# Nanobody design review: a 3D domain-containing protein

The target is a 3D domain-containing protein from Negativicutes.

Target sequence: MKQILKHGIMMAVFFQLLNCSAYTHTGNPTASGVYPTEGMAASDHLPFGSVVTLPDGRELVVTDRFGGGYSDRLDIFMDSVSDCWEFGRQWLKCRVVTPNA

Starting nanobody, numbered sequentially like the target rather than by an antibody scheme: QVKLEESGGGSVQTGGSLRLTCAASGRTSSIELMGWFRQAPGKEREFVSGINWYNGDTGYADSVKGRFTISRDNAKNTVDLQMNSLKPEDTAIYYCAARPSPRYGGDSPPDIYWGQGTQVTVSS

Predicted structure:
């Protein structure tokens, strides 16, 4: 695990193999209180505001929770039902930048 | 903990129509997405159509857009796939799929619940 300083806050930078899935609109806000949009993700183990970068370069901000206590899952918000089903479920080596919590 | 049963499969000629129905039972309140996949002999299972259980948003594979329509009936816990303008390329076993939300209780349930499949055969 590597640490960096950003705006006076220590940030942890690391890679993690994450079991990634996709979800879409439920009519509810995320656990952090904002409504979900493209670029957001759910995680039970990463603090809100963590940035997860997928191997294809897509950057996601953790704003939501599963509620299941998972330590290695990421649920990616996607507007499209088709995109959710086509993404499926896949293990991805992701770059994580998170505030030290 | 979710059971899915497909019905409505059969044989039709090119240009014909079929309506598939998937009935969901068990812990259906955990379902976030419902959908249909299909698998032709020697090919991988592929996405056909999906529907958001909460708001009814739909999605379709390019190969079926304009010909297939997915719909839901929350009172019956069913999802239908209306298949029009059928082509021989649509011949496959069609599987109903349900994707539960991990936010509803318990440990990691199966990623996807699958039905037994129903055969659709489209002849020239």
């Amino acid at each position: 695990m590597k640490q960096i300083l950003k705006h006076g806050i220590m940030m942890a930078v690391f890679f993690q193999l994450l079991n990634c899935s996709a979800y879409t609109h439920t009519g509810n806000p995320t656990a952090s209180g904002v409504y979900p949009t493209e670029g957001m993700a759910a995680s039970d183990h990463l603090p809100f505001g963590s940035v997860v970068t997928l191997p294809d370069g897509r950057e996601l901000v953790v704003t939501d929770r599963f509620g299941g206590g998972y330590s290695d899952r990421l649920d990616i918000f996607m507007d499209s039902v088709s995109d959710c089903w086509e993404f499926g479920r896949q293990w991805l080596k992701c770059r994580v930048v998170t505030p030290n919590a | 903990q979710v059971k899915l049963e497909e019905s409505g499969g059969g044989s039709v000629q090119t240009g014909g129509s079929l309506r598939l129905t998937c009935a969901a039972s068990g812990r259906t309140s955990s379902i976030e997405l419902m959908g249909w996949f299909r698998q032709a002999p020697g090919k991988e299972r592929e996405f056909v159509s999906g529907i958001n259980w909460y708001n009814g948003d739909t999605g379709y594979a390019d190969s079926v857009k304009g010909r297939f329509t997915i719909s839901r009936d929350n009172a019956k816990n069913t999802v239908d796939l209306q298949m029009n303008s059928l082509k021989p390329e649509d011949t496959a076993i069609y599987y109903c799929a349900a994707r539960p939300s991990p936010r509803y209780g318990g440990d990691s349930p199966p990623d996807i619940y699958w039905g037994q499949g129903t055969q659709v055969t489209v002849s020239s």

All structures and binding effects described here are computed, not measured.

## Step 1

Two swaps go into the binder's CDR3, Ala97 to Asn and Arg99 to Ser. Both old residues pack on the target's helical Trp85, and Arg99 also hydrogen-bonds to the backbone of target Ala22 and Cys84.

According to the model, the pair sharply decreases binding, and the starting nanobody remains the working design. No reliable complex emerges. Serine probably lacks arginine's reach and asparagine may crowd the tryptophan, but the effects cannot be separated.

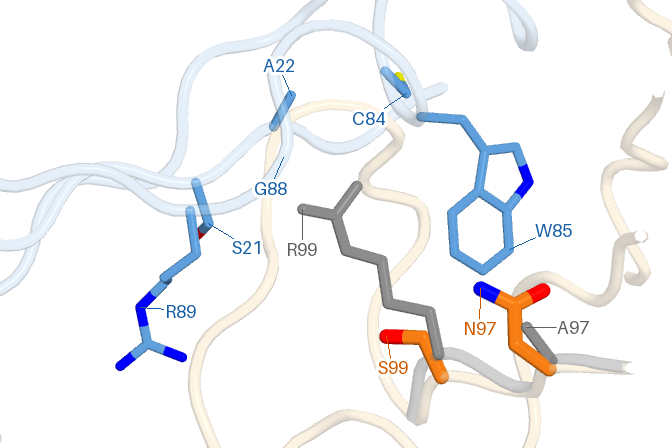
Arg99 to Ser and Ala97 to Asn, overlaid on the earlier pose near target Ala22, Cys84 and Trp85, with old side chains gray, new ones orange and target residues blue. Here and below, any dashes link polar atoms that lie close in one sampled model; the text follows the consensus of the predictions, so the two can differ.

## Step 2

The binder's Gly59 goes to His in CDR2, and Arg103 to Tyr in CDR3. Gly59 grazes target Val81 and Ser82. Arg103 forms a salt bridge with target Asp64, hydrogen-bonds to the Arg65 backbone and packs on Phe66.

If these swaps are introduced, binding is predicted to weaken greatly, so both are dropped. The binder's placement becomes uncertain. Tyrosine cannot keep the salt bridge, and histidine may be too bulky beside the helix.

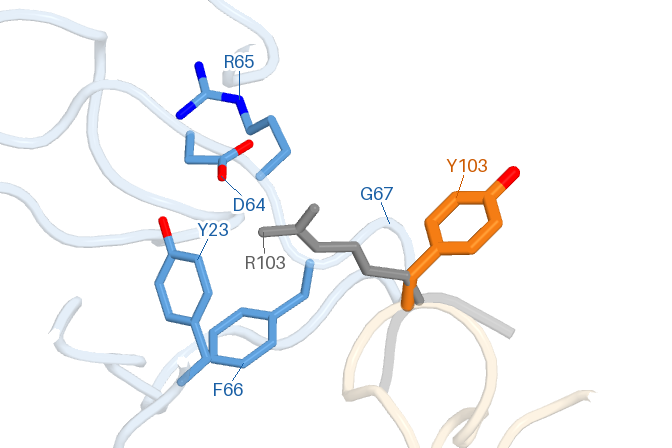
Arg103 to Tyr, overlaid on the earlier pose near target Asp64, Arg65 and Phe66.

## Step 3

In the binder's CDR1, Glu32 goes to Leu and Met34 to Val. Glu32 rests on target Tyr23, while Met34 only brushes Trp85.

What the pair produces is tighter predicted binding, and it enters the working design. Leu32 packs on target Thr26, and Val34 stays marginal. Binder Leu33 gains packing on target Cys84, and binder Tyr104 a hydrogen bond to target Asn28. A less polar CDR1 may settle more closely, though neither swap can be credited alone.

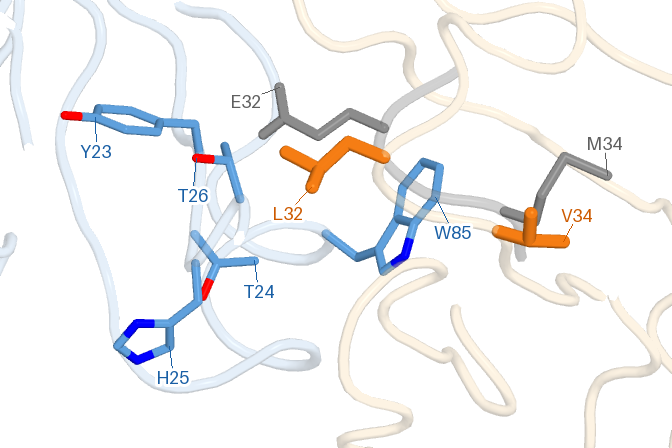
Glu32 to Leu and Met34 to Val, with target Tyr23, Thr26 and Trp85.

## Step 4

The binder swaps are Leu32 to Tyr, Val34 to Met, Arg99 to Phe and Ile112 to Val. Leu32 packs on target Thr26. The others meet target Trp85, Val34 only faintly, and Arg99 adds its hydrogen bonds to the target backbone.

With these swaps, predicted affinity falls steeply, and none is kept. The model finds no dependable pose. Position 99 is a suspect again, since phenylalanine has neither the charge nor the hydrogen-bond donors of arginine.

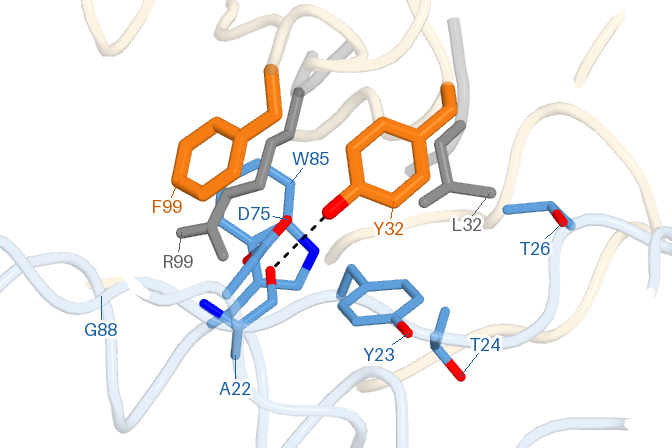
Arg99 to Phe and Leu32 to Tyr, with target Ala22, Tyr23, Thr26 and Trp85.

## Step 5

The binder's Gly35, in CDR1 and just within reach of target Trp85, goes to Trp.

The computed effect on target engagement is a large reduction, and glycine stays. No convincing complex forms. This swap stands alone, so the loss belongs to it. The absence of a side chain here probably leaves room for the target's tryptophan, although a bulky ring could also disturb the nanobody's fold.

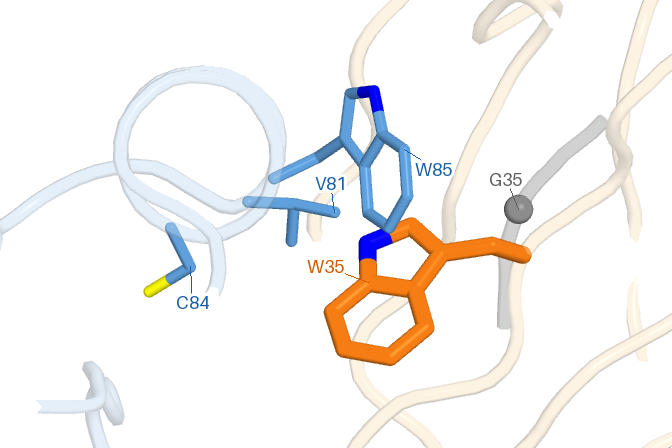
Gly35 to Trp, with target Val81, Cys84 and Trp85.

## Step 6

The binder's Ser108 goes to Met. This CDR3 serine skims target Phe66, Tyr70 and Arg73.

In the prediction, the variant looks neither better nor worse than the working design, which keeps serine. Met108 makes no lasting contact with the target, so its extra hydrophobic surface apparently goes unused.

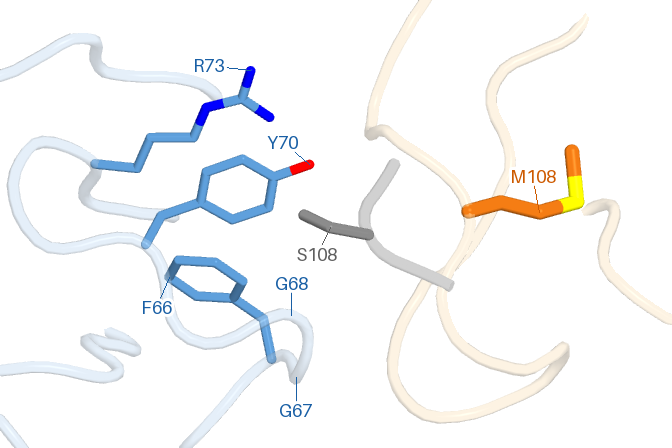
Ser108 to Met, with target Phe66, Tyr70 and Arg73.

## Step 7

In the binder's CDR2, Ile51 goes to Phe and Asn55 to Tyr. They have only glancing contact with target Val81 and His25, respectively.

According to the model, the pair decreases binding severely, and it is set aside. Phe51 stays marginal, while Tyr55 packs along the target loop from His25 to Gly27. Other contacts appear too, but binder Leu32 and Tyr54 lose target Thr26, and binder Arg103 loses its packing on target Phe66. The new rings may displace a better arrangement.

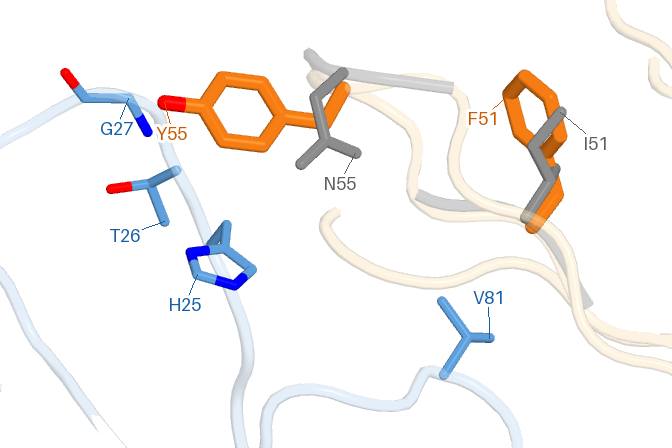
Asn55 to Tyr and Ile51 to Phe, with target His25, Thr26, Gly27 and Val81.

## Step 8

The binder's CDR3 takes Arg99 to Lys, Ser101 to Asp, Pro102 to Leu and Ile112 to Val. Arg99 and Ile112 pack on target Trp85, with Arg99 also bonding to the target backbone. Ser101 grazes target Thr26, and Pro102 sits on Phe66.

If all four are introduced, binding is expected to improve, and they join the working design. Lys99 and Val112 keep the Trp85 packing, Leu102 keeps Phe66, and Asp101 remains peripheral. The backbone bonds from position 99 disappear, as does binder Tyr104's bond to target Asn28, while binder Leu32 shifts to target Tyr23. These contacts do not explain the gain. Replacing proline may let the loop relax.

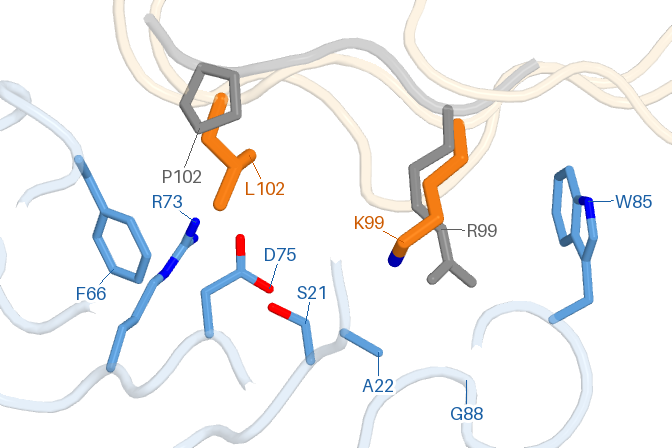
Arg99 to Lys and Pro102 to Leu, with target Ala22, Phe66, Asp75 and Trp85.

## Step 9

The binder swaps are Val34 to Tyr, Tyr54 to Ser, Gly59 to Asn and Lys99 to Gln. On the target, Tyr54 packs on Thr26 and Lys99 on Trp85, while Val34 brushes Trp85 and Gly59 brushes Val81 and Ser82.

What this set produces is much weaker predicted binding, and it is discarded. Ser54 and Asn59 add hydrogen bonds to the target backbone, Gln99 still packs on Trp85, and Tyr34 stays marginal. However, binder Tyr60 loses its bond to target Ser82, and binder Leu102 comes off target Phe66. The new bonds may not repay these losses and the missing charge at 99.

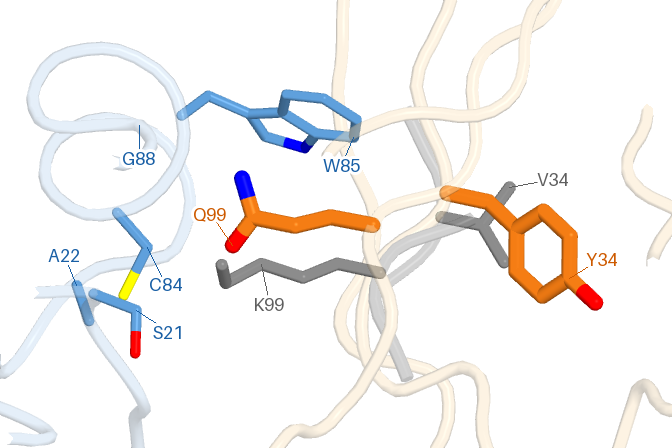
Lys99 to Gln and Val34 to Tyr, with target Ala22, Cys84 and Trp85.

## Step 10

The binder takes Gly35 to Leu, Lys99 to Arg, Ser108 to Arg and Asp111 to Val. Gly35 borders target Trp85 and Lys99 packs on it. Ser108 skims target Tyr70, and Asp111 packs and pairs its charge with target Arg89.

With these swaps, modelled affinity drops heavily, and the working design stands. No pose is trustworthy. Arginine at 99 was accommodated earlier, so filling the space at 35 is a likelier cause, in line with step 5.

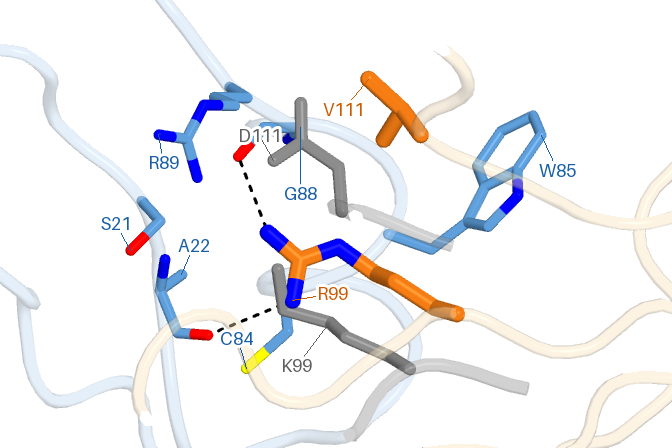
Lys99 to Arg and Asp111 to Val, with target Ala22, Trp85 and Arg89.

## Step 11

The binder's Leu33 and Asn52 both go to Asp. Leu33, in CDR1, packs on target Val81, Cys84 and Trp85. Asn52, in CDR2, hydrogen-bonds to the backbone of target His25.

Predicted engagement is far below that of the working design, and neither swap is kept. The model cannot place the binder with confidence. Aspartate at 33 would bury a charge against a hydrophobic helix face, and at 52 it removes the amide that may donate the hydrogen bond.

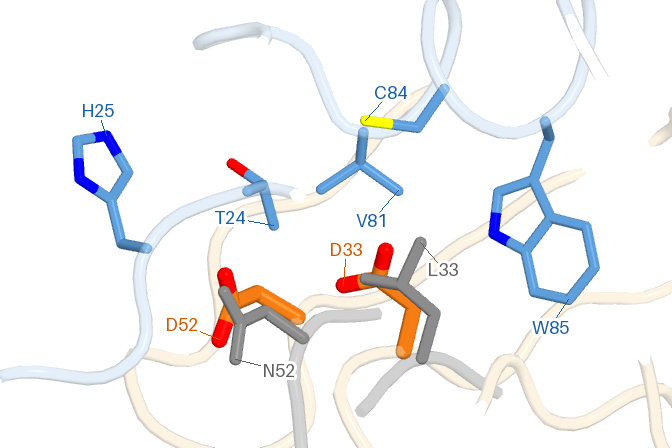
Leu33 to Asp and Asn52 to Asp, with target His25, Val81, Cys84 and Trp85.

## Step 12

The binder's Val34 goes to Ile and Arg103 to Lys. Val34 grazes target Trp85, and in the current model Arg103 only skirts target Thr26, Asn28, Arg65 and Phe66.

The variant looks about level with the working design in predicted binding and is not adopted. Lys103 forms a salt bridge with target Asp64 and packs on Phe66. Ile34 stays marginal, and binder Leu33 loses target Cys84. Either long, positive side chain seems acceptable at 103.

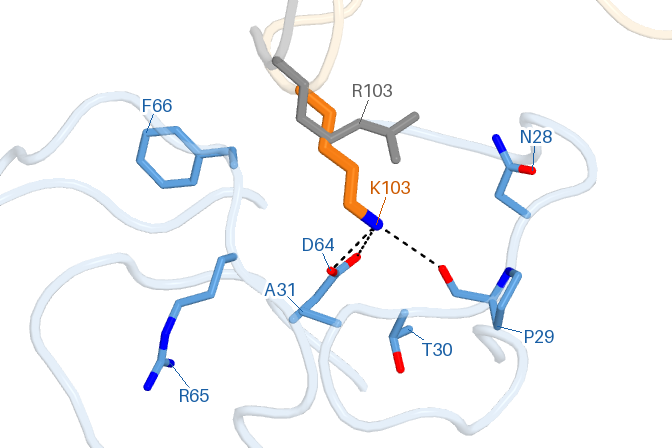
Arg103 to Lys, with target Asp64, Arg65 and Phe66.

## Step 13

The binder swaps are Leu33 to Arg, Ile51 to Leu, Asp57 to Trp and Gly59 to Asn. Leu33 lies against target Val81, Cys84 and Trp85. The three CDR2 residues lightly touch target Val81, with Asp57 also near His25 and Gly59 near Ser82.

According to the model, the set greatly decreases binding, and it is dropped. No credible pose remains. A charge in place of Leu33 is again a plausible cause, though added bulk in CDR2 could contribute.

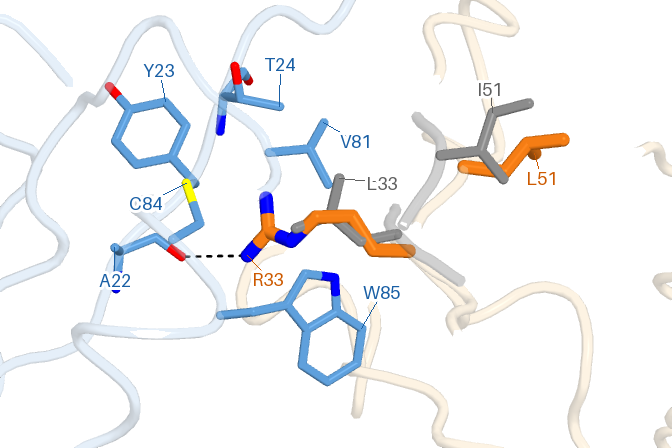
Leu33 to Arg and Ile51 to Leu, with target Val81, Cys84 and Trp85.

## Step 14

The binder's Asp111 goes to Tyr. This CDR3 aspartate packs on target Arg89 and forms a salt bridge with it.

If tyrosine is introduced, binding is predicted to improve, and the swap enters the working design. Tyr111 still packs on Arg89, without the salt bridge. Binder Leu102 gains target Asp75, and binder Asp107 gains packing and a backbone hydrogen bond with target Tyr70. An aromatic ring can lie favorably against arginine, and here it seems to help seat the rest of CDR3.

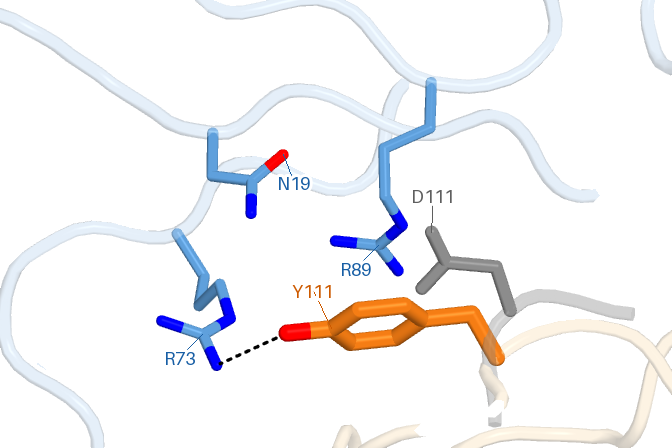
Asp111 to Tyr, with target Asn19, Arg73 and Arg89.

## Step 15

The binder takes Leu32 to Glu, Val34 to Leu, Leu102 to Arg and Tyr111 to Asp. On the target, Leu32 packs on Tyr23, Val34 brushes Trp85, Leu102 meets Phe66 and Asp75, and Tyr111 rests on Arg89.

What these swaps produce is weaker predicted binding, so they are not kept. Arg102 forms salt bridges with target Asp64 and Asp75, Asp111 restores the bridge to Arg89, and Glu32 bonds to the Thr24 backbone. Leu34 stays marginal, and binder Leu33 loses target Cys84. The cost of stripping water from these charges may cancel their benefit, and the set also undoes step 14.

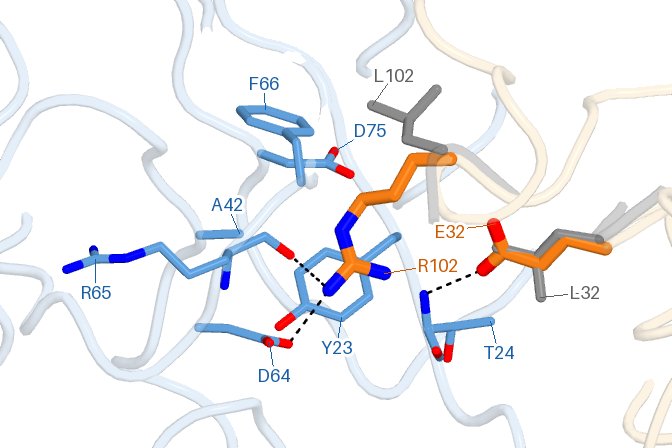
Leu102 to Arg and Leu32 to Glu, with target Tyr23, Thr24, Asp64, Phe66 and Asp75.

## Step 16

The binder's Leu33 goes to Phe and Asp57 to Ser. Leu33 packs on target Val81, Cys84 and Trp85, while Asp57 grazes His25 and Val81.

With this pair, computed affinity falls a long way, and both are dropped. The pose is unresolved. Phenylalanine is hydrophobic, so size and shape may also matter at 33, although the swap at 57 is not ruled out.

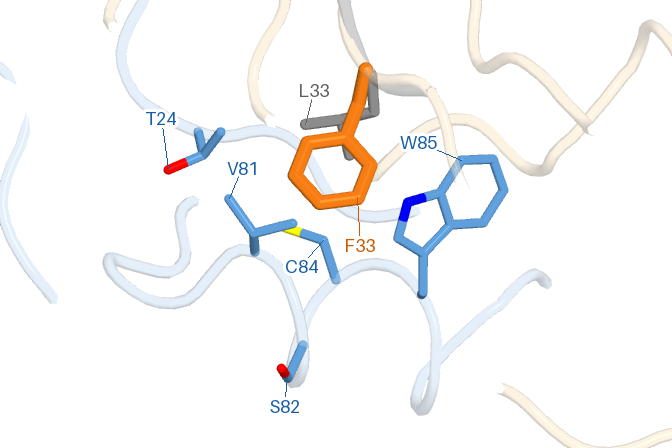
Leu33 to Phe, overlaid on the earlier pose near target Val81, Cys84 and Trp85.

## Step 17

The binder's Gly105, a CDR3 residue with no persistent target contact, goes to Lys.

The predicted effect is reduced engagement, and glycine stays. Lys105 only brushes target Phe66, while binder Asp107 loses its packing on target Tyr70. Glycine probably permits a loop shape that positions its neighbors.

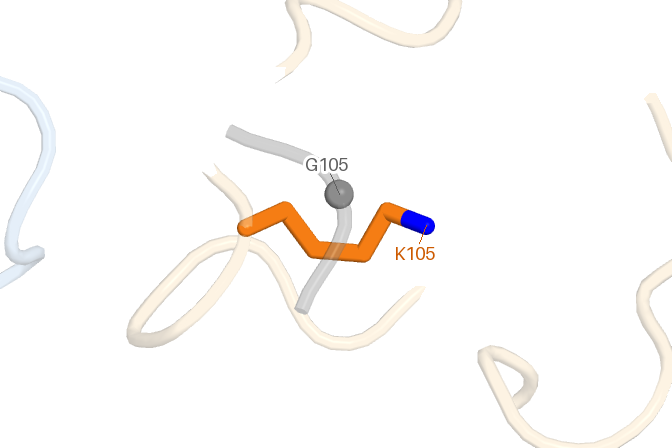
Gly105 to Lys, with no target residue close enough to be drawn.

## Step 18

The binder's Asp107, in CDR3, goes to Leu. Its backbone hydrogen-bonds to target Tyr70 and Arg73, and it packs on Tyr70 and forms salt bridges with Arg73 and Arg89.

In the model, the variant looks no better or worse than the working design, which keeps aspartate. Leu107 packs on target Phe66 and Tyr70 and retains the backbone bond to Arg73. Hydrophobic packing appears to make up for the lost salt bridges.

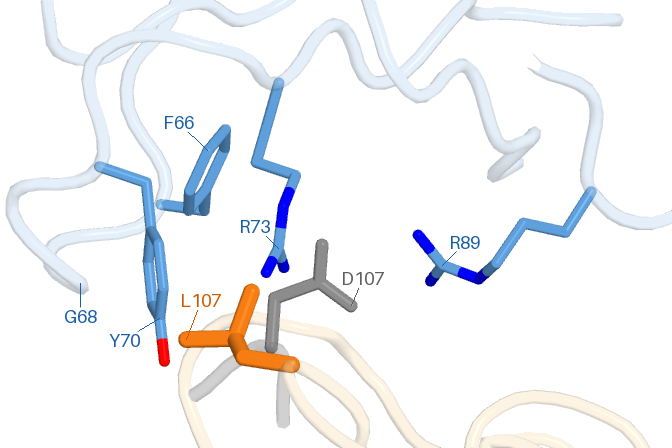
Asp107 to Leu, with target Phe66, Tyr70, Arg73 and Arg89.

## Step 19

The binder's Leu32 goes to Met and Arg103 to Phe. Leu32 packs on target Tyr23, and Arg103 now bridges to target Asp64 and packs on Phe66.

According to the model, the pair decreases binding drastically, and it is discarded. No reliable complex is found. As in step 2, an aromatic ring replaces the charge at 103, which suggests that the charge matters, though neither step isolates it.

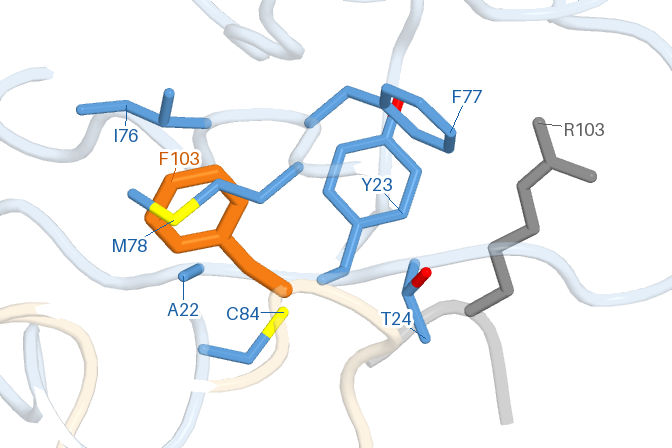
Arg103 to Phe, overlaid on the earlier pose, with target Ala22, Tyr23, Phe77 and Met78.

## The final design and what the target wants

The best design is the one from step 14, predicted to bind far better than the start and with a confidently modelled interface. It carries Glu32 to Leu, Met34 to Val, Arg99 to Lys, Ser101 to Asp, Pro102 to Leu, Asp111 to Tyr and Ile112 to Val.

Final sequence: QVKLEESGGGSVQTGGSLRLTCAASGRTSSILLVGWFRQAPGKEREFVSGINWYNGDTGYADSVKGRFTISRDNAKNTVDLQMNSLKPEDTAIYYCAAKPDLRYGGDSPPYVYWGQGTQVTVSS

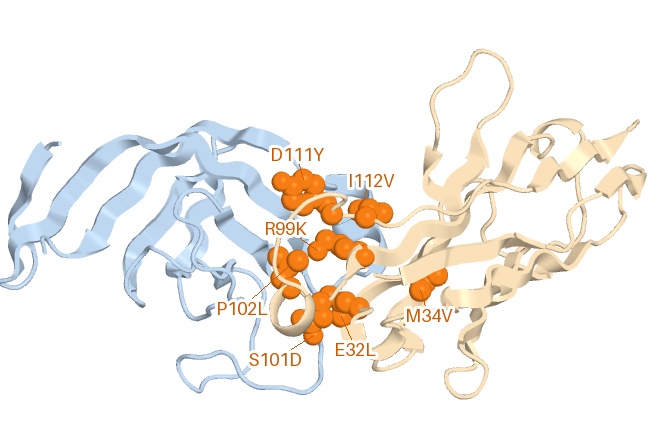
The whole final complex, with the target pale blue, the binder pale orange and side chains that differ from the start as orange spheres.

The predictions favor a close, mostly hydrophobic fit around target Trp85, supplied by binder Leu33, Phe37, Phe47, Ala97, Lys99 and Val112, with Gly35 leaving room. Position 99 appears to need a long, positive side chain, which can also reach the backbone of target Ala22. Along target residues 23 to 26, the favored design uses Leu32 and Tyr54 for packing and Asn52 for a hydrogen bond.

In the rest of CDR3, the predictions favor Leu102 against target Phe66, arginine or lysine at 103 near target Asp64, a flexible Gly105, and Tyr111 against target Arg89. Position 107 accepts aspartate or leucine.

The clearest things to avoid are bulk at binder position 35 and lysine at 105, each tested alone. Combined swaps also argue against replacing Leu33, removing the charge at 99 or 103, and crowding CDR2 with larger side chains. Extra salt bridges and hydrogen bonds do not by themselves improve predicted binding.